Antibody variants against transmembrane and TPR repeat-containing protein 2

The target was transmembrane and TPR repeat-containing protein 2: MPMLLLAIFVARLEDLKAFSPYPAALMNLGAILHLNGRLQKAEANYLRALQLKPDDIITQSNLRKLWNIMEKQGLKTSKT

The starting antibody Fv, numbered sequentially along each chain, was: VH: QVQLTESGPGLVAPSQSLSITCTVSGFSRPSLGDHWVRQPPGKGLEWLVVIWDDDDKNYNSALKSRLSISKDNSKSQVFLKMNSLQTDDTAMYYCAREYYMDYWGQGTTLTVSS VL: DIELTQSPATLSVTPGDSVSLSCRASQSVHFAVHWYQQKSHESPRLLIKYASSLESGIPSRFSGSGSGTDFTLSINSVETEDFGMYFCQQTRSTPWTFGGGTKLEIK

A model of the two together, with the target as the first chain:
């Protein structure tokens, strides 16, 4: 009984890790930085998220909108 | 299977306008972005313009005054118009789809000649 | 406009050789570089996205690396179907420029 419950709990933790929050965490941090006007730092986080998950539609859309704002403000590409 | 097919006039005189249509089949979701890219004979690729899913657009700034892009989602078509054609506009014209162009048409040749 | 300089312009190799193709940006584009293959009389085909992410269905002998201004496409043990043109593209800043290309040809 207790060992079966522990095994189920561990399997659920492994499932959460298998869906890695790291690209989502980078995208979410980028969005927070974006809303707070930290545009170049937001860009860096979105780009790292896309390098890990290149097909993330939400991150791609957020980055495009960020780049349009940066172009209107005359902001350069962030440093590597 | 996704297929993009360009259709256009083939031969056009200088100073006239180009209209090219990209027809898309087999794509089961809304497009995130649709691009036009050209390639002069024996030369490299030149990005022209994109239309996004929210109808926002980005242009190659050197050509912006001569370009327009539109789409008709009900027909799965994307349209390129280019004015004031010159002989150096002679190229293969491609449509491509998404953020990093993972879908390309076969291309259609435009020749601008007097 | 961000210029992308590809070198060499031509690579002549024998099948089985390993090669590296260079793409250099005139200013930082972070990871926003993609690589395409174009065989004679064909449309371009996406190989690598965001500098290092292999596109689905592309053989694992292709790999990409780099960030900022310097990017490399590597082909480990070139096969006969790999001969053709290779282009890099940046998507950080409009216009979304392509490099001038590297021709991979049989020696």
């Amino acid at each position: 009984m207790p060992m079966l419950l522990l095994a189920i709990f561990v399997a659920r933790l492994e499932d959460l890790k298998a869906f890695s929050p790291y690209p989502a965490a980078l995208m979410n941090l980028g969005a927070i930085l974006h809303l707070n006007g930290r545009l170049q730092k937001a860009e860096a986080n979105y780009l790292r998220a896309l390098q890990l998950k290149p097909d993330d539609i939400i991150t791609q859309s957020n980055l495009r909108k960020l780049w349009n704002i940066m172009e209107k403000q005359g902001l350069k590409t962030s440093k590597t | 299977q996704v297929q993009l097919t360009e259709s256009g006039p083939g031969l056009v005189a200088p100073s006239q306008s180009l209209s090219i249509t990209c027809t898309v089949s087999g794509f089961s979701r809304p497009s995130l972005g649709d691009h036009w890219v050209r390639q002069p004979p024996g030369k490299g690729l030149e990005w022209l313009v994109v239309i996004w899913d929210d109808d926002d657009k980005n242009y190659n700034s050197a050509l912006k005054s001569r370009l327009s892009i539109s789409k008709d989602n009900s027909k799965s078509q994307v349209f390129l118009k280019m004015n004031s054609l010159q002989t150096d506009d002679t190229a293969m014209y491609y449509c491509a789809r998404e953020y990093y162009m993972d879908y390309w048409g076969q291309g259609t040749t435009l020749t601008v000649s007097s | 406009d961000i210029e992308l300089t590809q070198s060499p312009a031509t690579l002549s190799v024998t099948p089985g050789d390993s090669v590296s193709l260079s793409c250099r940006a005139s200013q930082s584009v972070h990871f926003a570089v993609h690589w395409y293959q174009q065989k004679s009389h064909e449309s371009p085909r996406l190989l690598i996205k965001y500098a290092s992410s292999l596109e689905s269905g592309i053989p694992s002998r292709f790999s990409g690396s780099g960030s900022g201004t310097d990017f490399t496409l590597s082909i480990n043990s070139v096969e006969t179907e790999d001969f053709g043109m290779y282009f890099c593209q940046q998507t950080r800043s409009t216009p979304w420029t392509f490099g001038g290309g590297t021709k991979l040809e049989i020696k």

All structures and effects on binding were computed, and none was measured by experiment.

With VL Ser53 to Leu and VL Arg92 to His, the complex seemed far more loosely bound in the prediction, and the starting design remained the template. Ser53 in CDR-L2 had hydrogen-bonded to the backbone of target Gln51. Arg92 in CDR-L3 had formed a salt bridge with target Glu43, lain against Trp67 and hydrogen-bonded to Thr77. The variant could not be placed reliably, but a shorter, mostly neutral histidine would probably struggle to do all three.

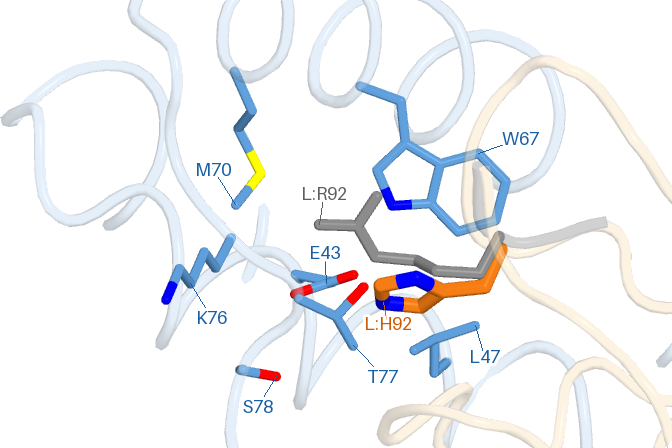
VL Arg92 (gray) to His (orange), overlaid on the template's pose, with target residues including Glu43, Trp67 and Thr77 in blue. In every panel, a dashed line is a polar contact in that particular model; the discussion ignores those that don't recur across predictions.

With VL His30 to Gln, the binder was predicted to hold the target about as before, so the template stayed. In CDR-L1, glutamine kept histidine's contact with target Leu47, gave up Glu43 and reached Thr77 and Ser78, hydrogen-bonding to the latter. VH Tyr99 meanwhile lost its hydrogen bond to target Arg64, and the gains and losses may have cancelled.

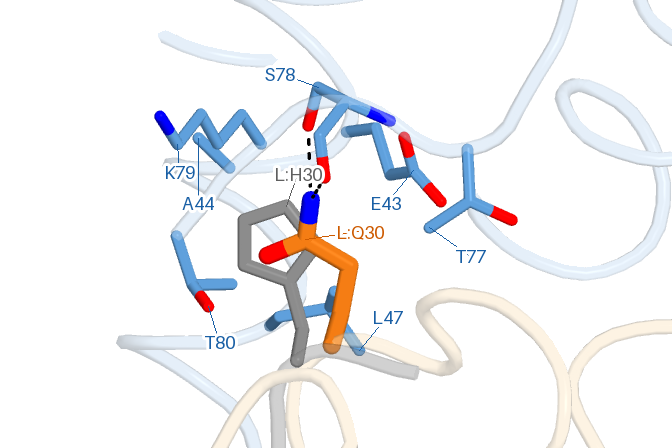
VL His30 to Gln, with target Glu43, Leu47, Thr77 and Ser78.

With VH Asn58 to Ile, VH Tyr100 to Asp and VL Tyr50 to Lys in place, the modelled binder fell far short of the template. Asn58 had only grazed target Asn68, but both tyrosines had rested on target Pro54, with Tyr50 also covering Leu50. No dependable pose emerged. Putting charges where two rings had covered a nonpolar patch was a plausible cause.

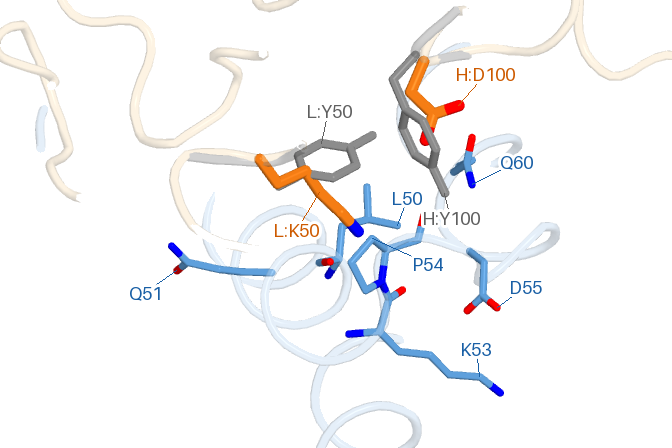
VL Tyr50 to Lys and VH Tyr100 to Asp, overlaid on the template's pose near target Leu50 and Pro54.

Grafting VL Phe31 to Leu onto the template left its predicted grip essentially unchanged, and the replacement was not kept. Leucine retained target Leu47 and Gln51 but missed Arg48. VL Tyr50 gained contacts with the same Leu47 and Gln51, while VH Tyr99 lost its hydrogen bond. An aromatic ring seemed dispensable at this CDR-L1 position.

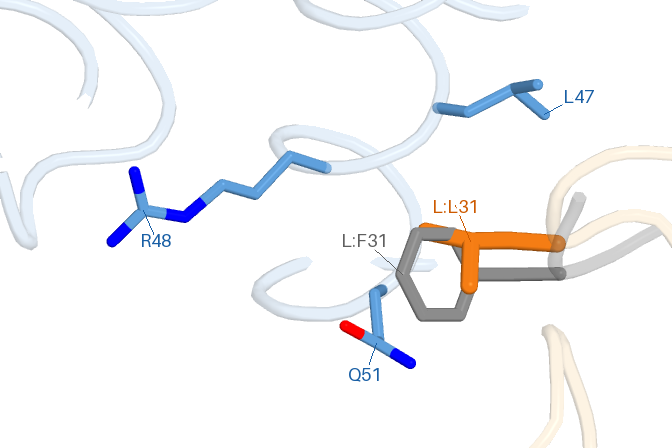
VL Phe31 to Leu, with target Leu47, Arg48 and Gln51.

The variant with VH Asp53 to Ser, VH Tyr99 to Phe and VL Thr91 to Ile gained predicted strength and became the template. Ser53 gave up a salt bridge to target Arg64, and Phe99 in CDR-H3 traded its Arg64 contacts for target Trp67 while keeping Gln60. Ile91 settled against Trp67, which threonine had scarcely reached. Better nonpolar burial of the tryptophan may have outweighed the polar losses, although no replacement could be credited alone.

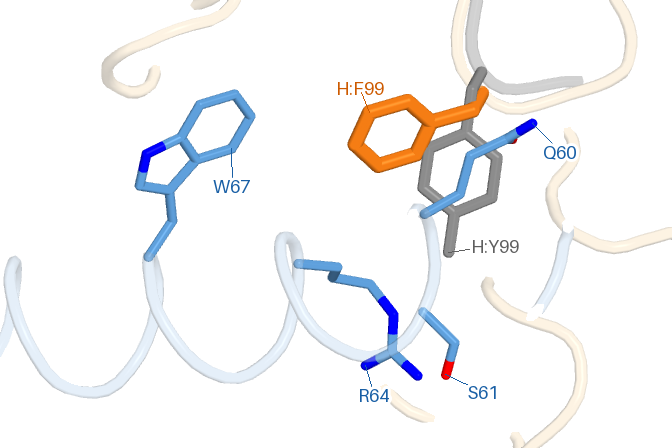
VH Tyr99 to Phe, with target Gln60, Arg64 and Trp67.

The affinity of the VL Ser53 to Val variant was estimated to be higher than the template's, and it was carried forward. Serine's hydrogen bond to the target Gln51 backbone gave way to packing against Gln51 and Pro54. A compact hydrophobic group apparently suited the proline ring better than a hydroxyl did.

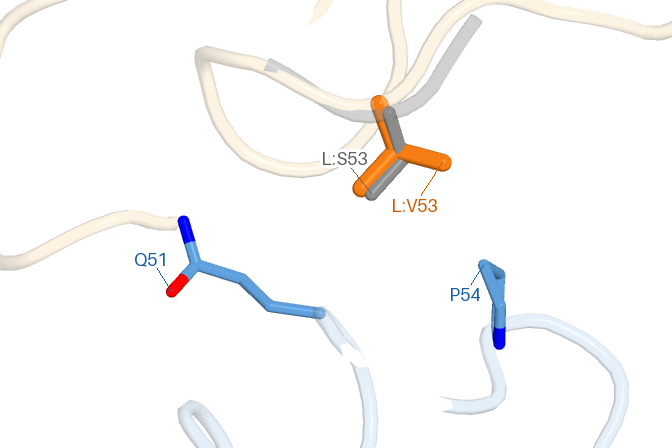
VL Ser53 to Val, with target Gln51 and Pro54.

With VH Leu32 to Ile and VH Tyr100 to Leu, the modelled complex seemed more tightly bound, and both replacements entered the template. Ile32 in CDR-H1 met target Ile57 just as leucine had. Tyr100 had lain on target Pro54 and hydrogen-bonded to Asp55, whereas Leu100 only brushed Pro54 and Gln60. VH Phe99 also slipped off target Trp67, so the contacts did not explain the gain.

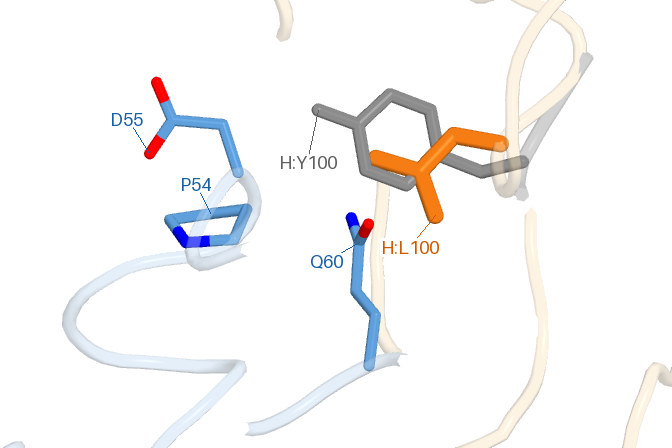
VH Tyr100 to Leu, with target Pro54, Asp55 and Gln60.

Once VL Ser28 to Tyr and VL Lys49 to Arg were introduced, the binder was predicted to bind more loosely, and the pair was dropped. Tyr28 spread along target Thr77 to Lys79 but lacked serine's hydrogen bond to the Ser78 backbone. Arg49, in the framework, stayed on target Pro54 and added a salt bridge to Asp55. The new contacts perhaps failed to repay the lost bond and the departure of VH Ile32 from target Ile57.

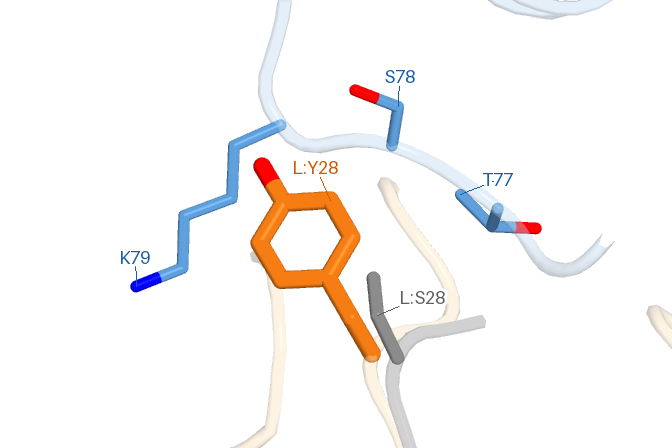
VL Ser28 to Tyr, with target Thr77, Ser78 and Lys79.

With VH Trp52 to Tyr in place, the binder appeared to underperform the template in the prediction, so tryptophan stayed. Both rings lay against target Arg64, but the larger indole probably gave the arginine a better face to stack on. The variant also lost the contact of VH Ile32 with target Ile57, and hydrogen bonds from VH Asn58 to target Asn68 and from VL Arg92 to the target Leu75 backbone.

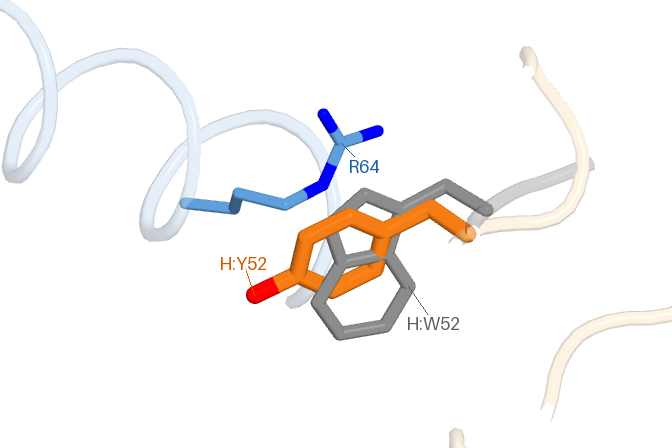
VH Trp52 to Tyr, with target Arg64.

Grafting VL Tyr50 to Thr and VL Arg92 to Ser onto the template greatly loosened its predicted grip, and neither was retained. Tyr50 had covered target Leu47, Leu50 and Pro54, while Arg92 had linked Glu43, Trp67, Leu75 and Thr77. The pose was too uncertain to read, but such short side chains were unlikely to span either site.

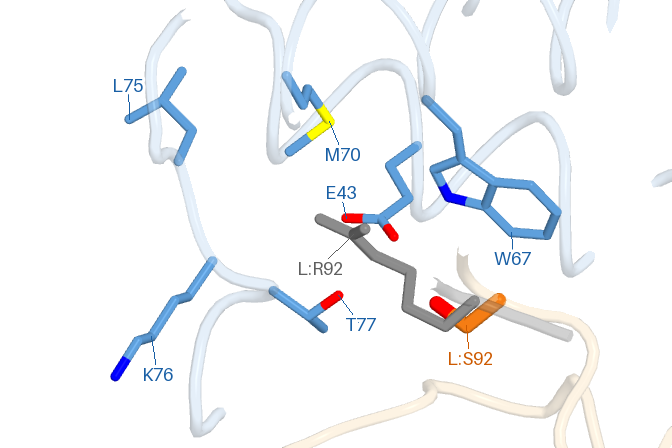
VL Arg92 to Ser, overlaid on the template's pose near target Glu43, Trp67, Leu75 and Thr77.

The variant with VH Phe99 to His, VL Val53 to Phe and VL Ile91 to Tyr lost much predicted strength against the template and was set aside. His99 still met target Gln60, but Phe53 kept only Pro54, losing Gln51, and Tyr91 hardly reached Trp67. The bulkier rings may have fitted poorly, since VH Ile32, VL Tyr50 and VL Arg92 also each lost a contact.

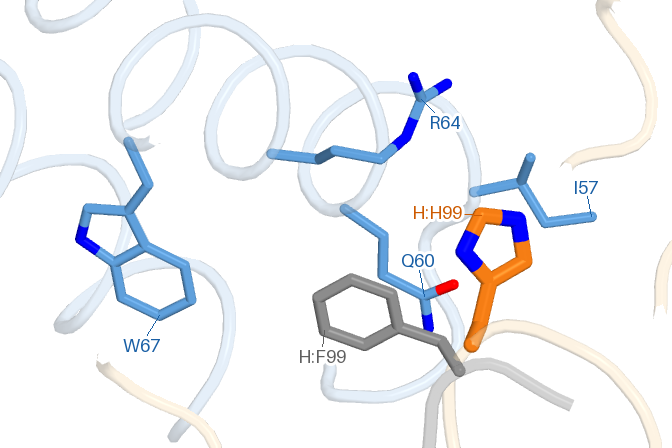
VH Phe99 to His, with target Gln60, Arg64 and Trp67.

With VL Ile91 to Phe and VL Arg92 to Lys, affinity was estimated to be far lower, and the template stood. Phe91 still touched target Trp67. Lys92 preserved the Glu43 salt bridge and made a backbone hydrogen bond to Trp67, but lost arginine's packing there and its bonds to Leu75 and Thr77. Charge alone seemed a poor substitute for the flat guanidinium group, though the phenylalanine may have shared the blame.

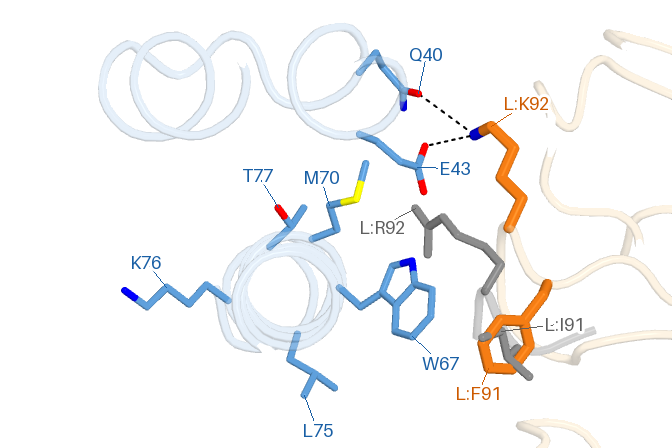
VL Arg92 to Lys and VL Ile91 to Phe, with target Glu43, Trp67, Leu75 and Thr77.

With VH Phe99 to Pro, VL Ser52 to Arg and VL Arg92 to Tyr, the computed complex seemed far more loosely bound, and all three were discarded. Phe99 had rested on target Gln60, and Ser52 had hydrogen-bonded to target Gln51. No trustworthy pose was found, but tyrosine could not have supplied Arg92's salt bridge, and proline may have distorted CDR-H3.

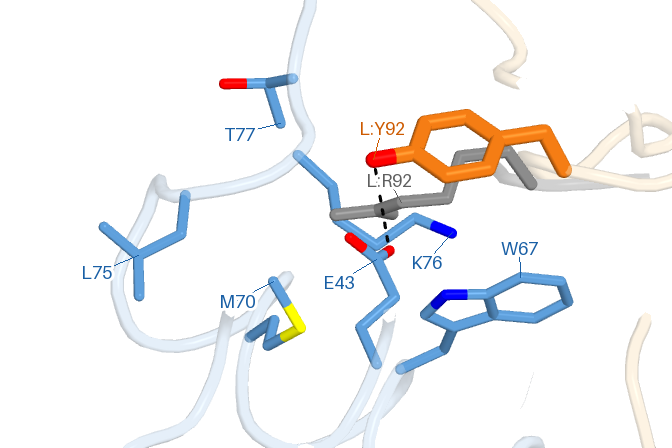
VL Arg92 to Tyr, overlaid on the template's pose near target Glu43, Trp67 and Thr77.

Once VH Asp54 to Glu and VL Ile91 to Tyr were introduced, the binder was expected to bind far more loosely, leaving the template unchanged. Glu54 kept the salt bridge to target Arg64, and Tyr91 contacted Trp67. However, VL Phe31 and Tyr50 both left target Leu47, and VL Arg92 lost its bond to Leu75. As in the earlier variants with a ring at VL 91, the extra bulk may have unsettled neighbouring loops.

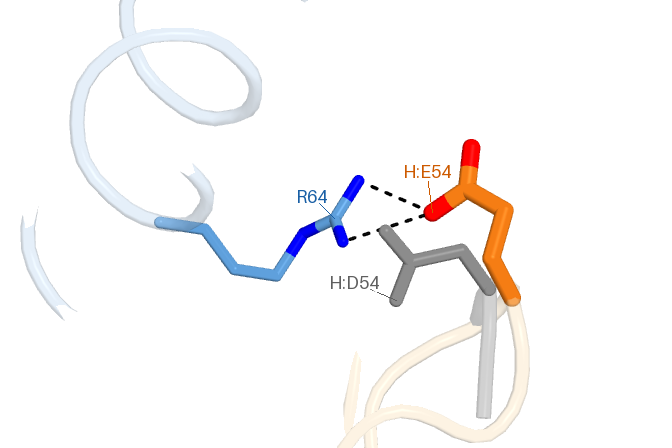
VH Asp54 to Glu beside target Arg64, with the template overlaid on the variant's pose.

With VH Leu100 to Ala and VL Trp96 to Arg in place, the binder was predicted to outbind the template, and both were kept. Alanine gave up leucine's faint contacts with target Pro54 and Gln60, and neither residue at VL 96 touched the target consistently. VL Arg92 gained a salt bridge to target Glu71, although VL Thr94 lost a hydrogen bond there and VL Tyr50 left target Leu47. Any benefit was probably indirect.

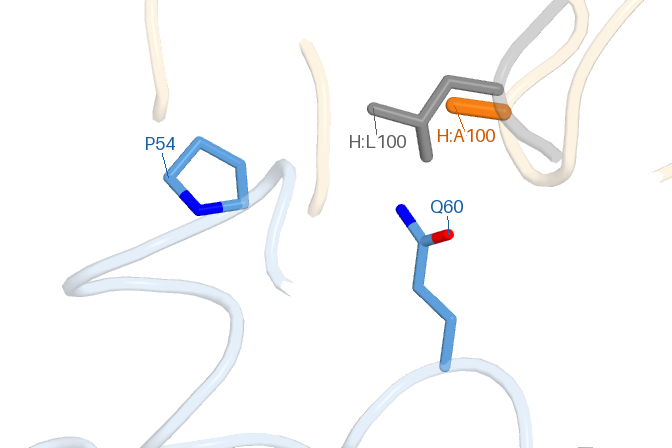
VH Leu100 to Ala, with target Pro54 and Gln60.

That variant was the best overall, with a confidently modelled interface and far stronger predicted binding than the start. It carried VH Ile32, Ser53, Phe99 and Ala100 with VL Val53, Ile91 and Arg96: VH: QVQLTESGPGLVAPSQSLSITCTVSGFSRPSIGDHWVRQPPGKGLEWLVVIWSDDDKNYNSALKSRLSISKDNSKSQVFLKMNSLQTDDTAMYYCAREFAMDYWGQGTTLTVSS VL: DIELTQSPATLSVTPGDSVSLSCRASQSVHFAVHWYQQKSHESPRLLIKYASVLESGIPSRFSGSGSGTDFTLSINSVETEDFGMYFCQQIRSTPRTFGGGTKLEIK

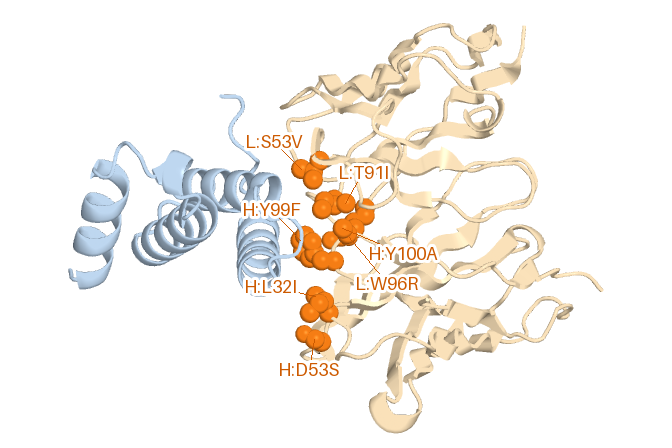
The whole final complex, with the target pale blue, the binder pale orange and side chains differing from the start as orange spheres.

The predictions favored arginine at VL 92, bridging target Glu43 and Glu71, lying on Trp67 and hydrogen-bonding to the Leu75 to Thr77 loop. They favored nonpolar cover for target Trp67 from VL Ile91 and VH Phe99, and for the Leu50 to Pro54 patch from VL Tyr50 and a compact VL Val53. Target Arg64 was best served by VH Trp52 with the acidic Asp54 and Asp56, while VH Asp53 proved expendable. VL 30 tolerated glutamine, VL 31 tolerated leucine, and VH 100 needed no large side chain. The changes to avoid were tyrosine at VH 52 and, with the caveat that they were tested only in combinations, replacing VL Arg92 or Tyr50 and putting an aromatic ring at VL 91.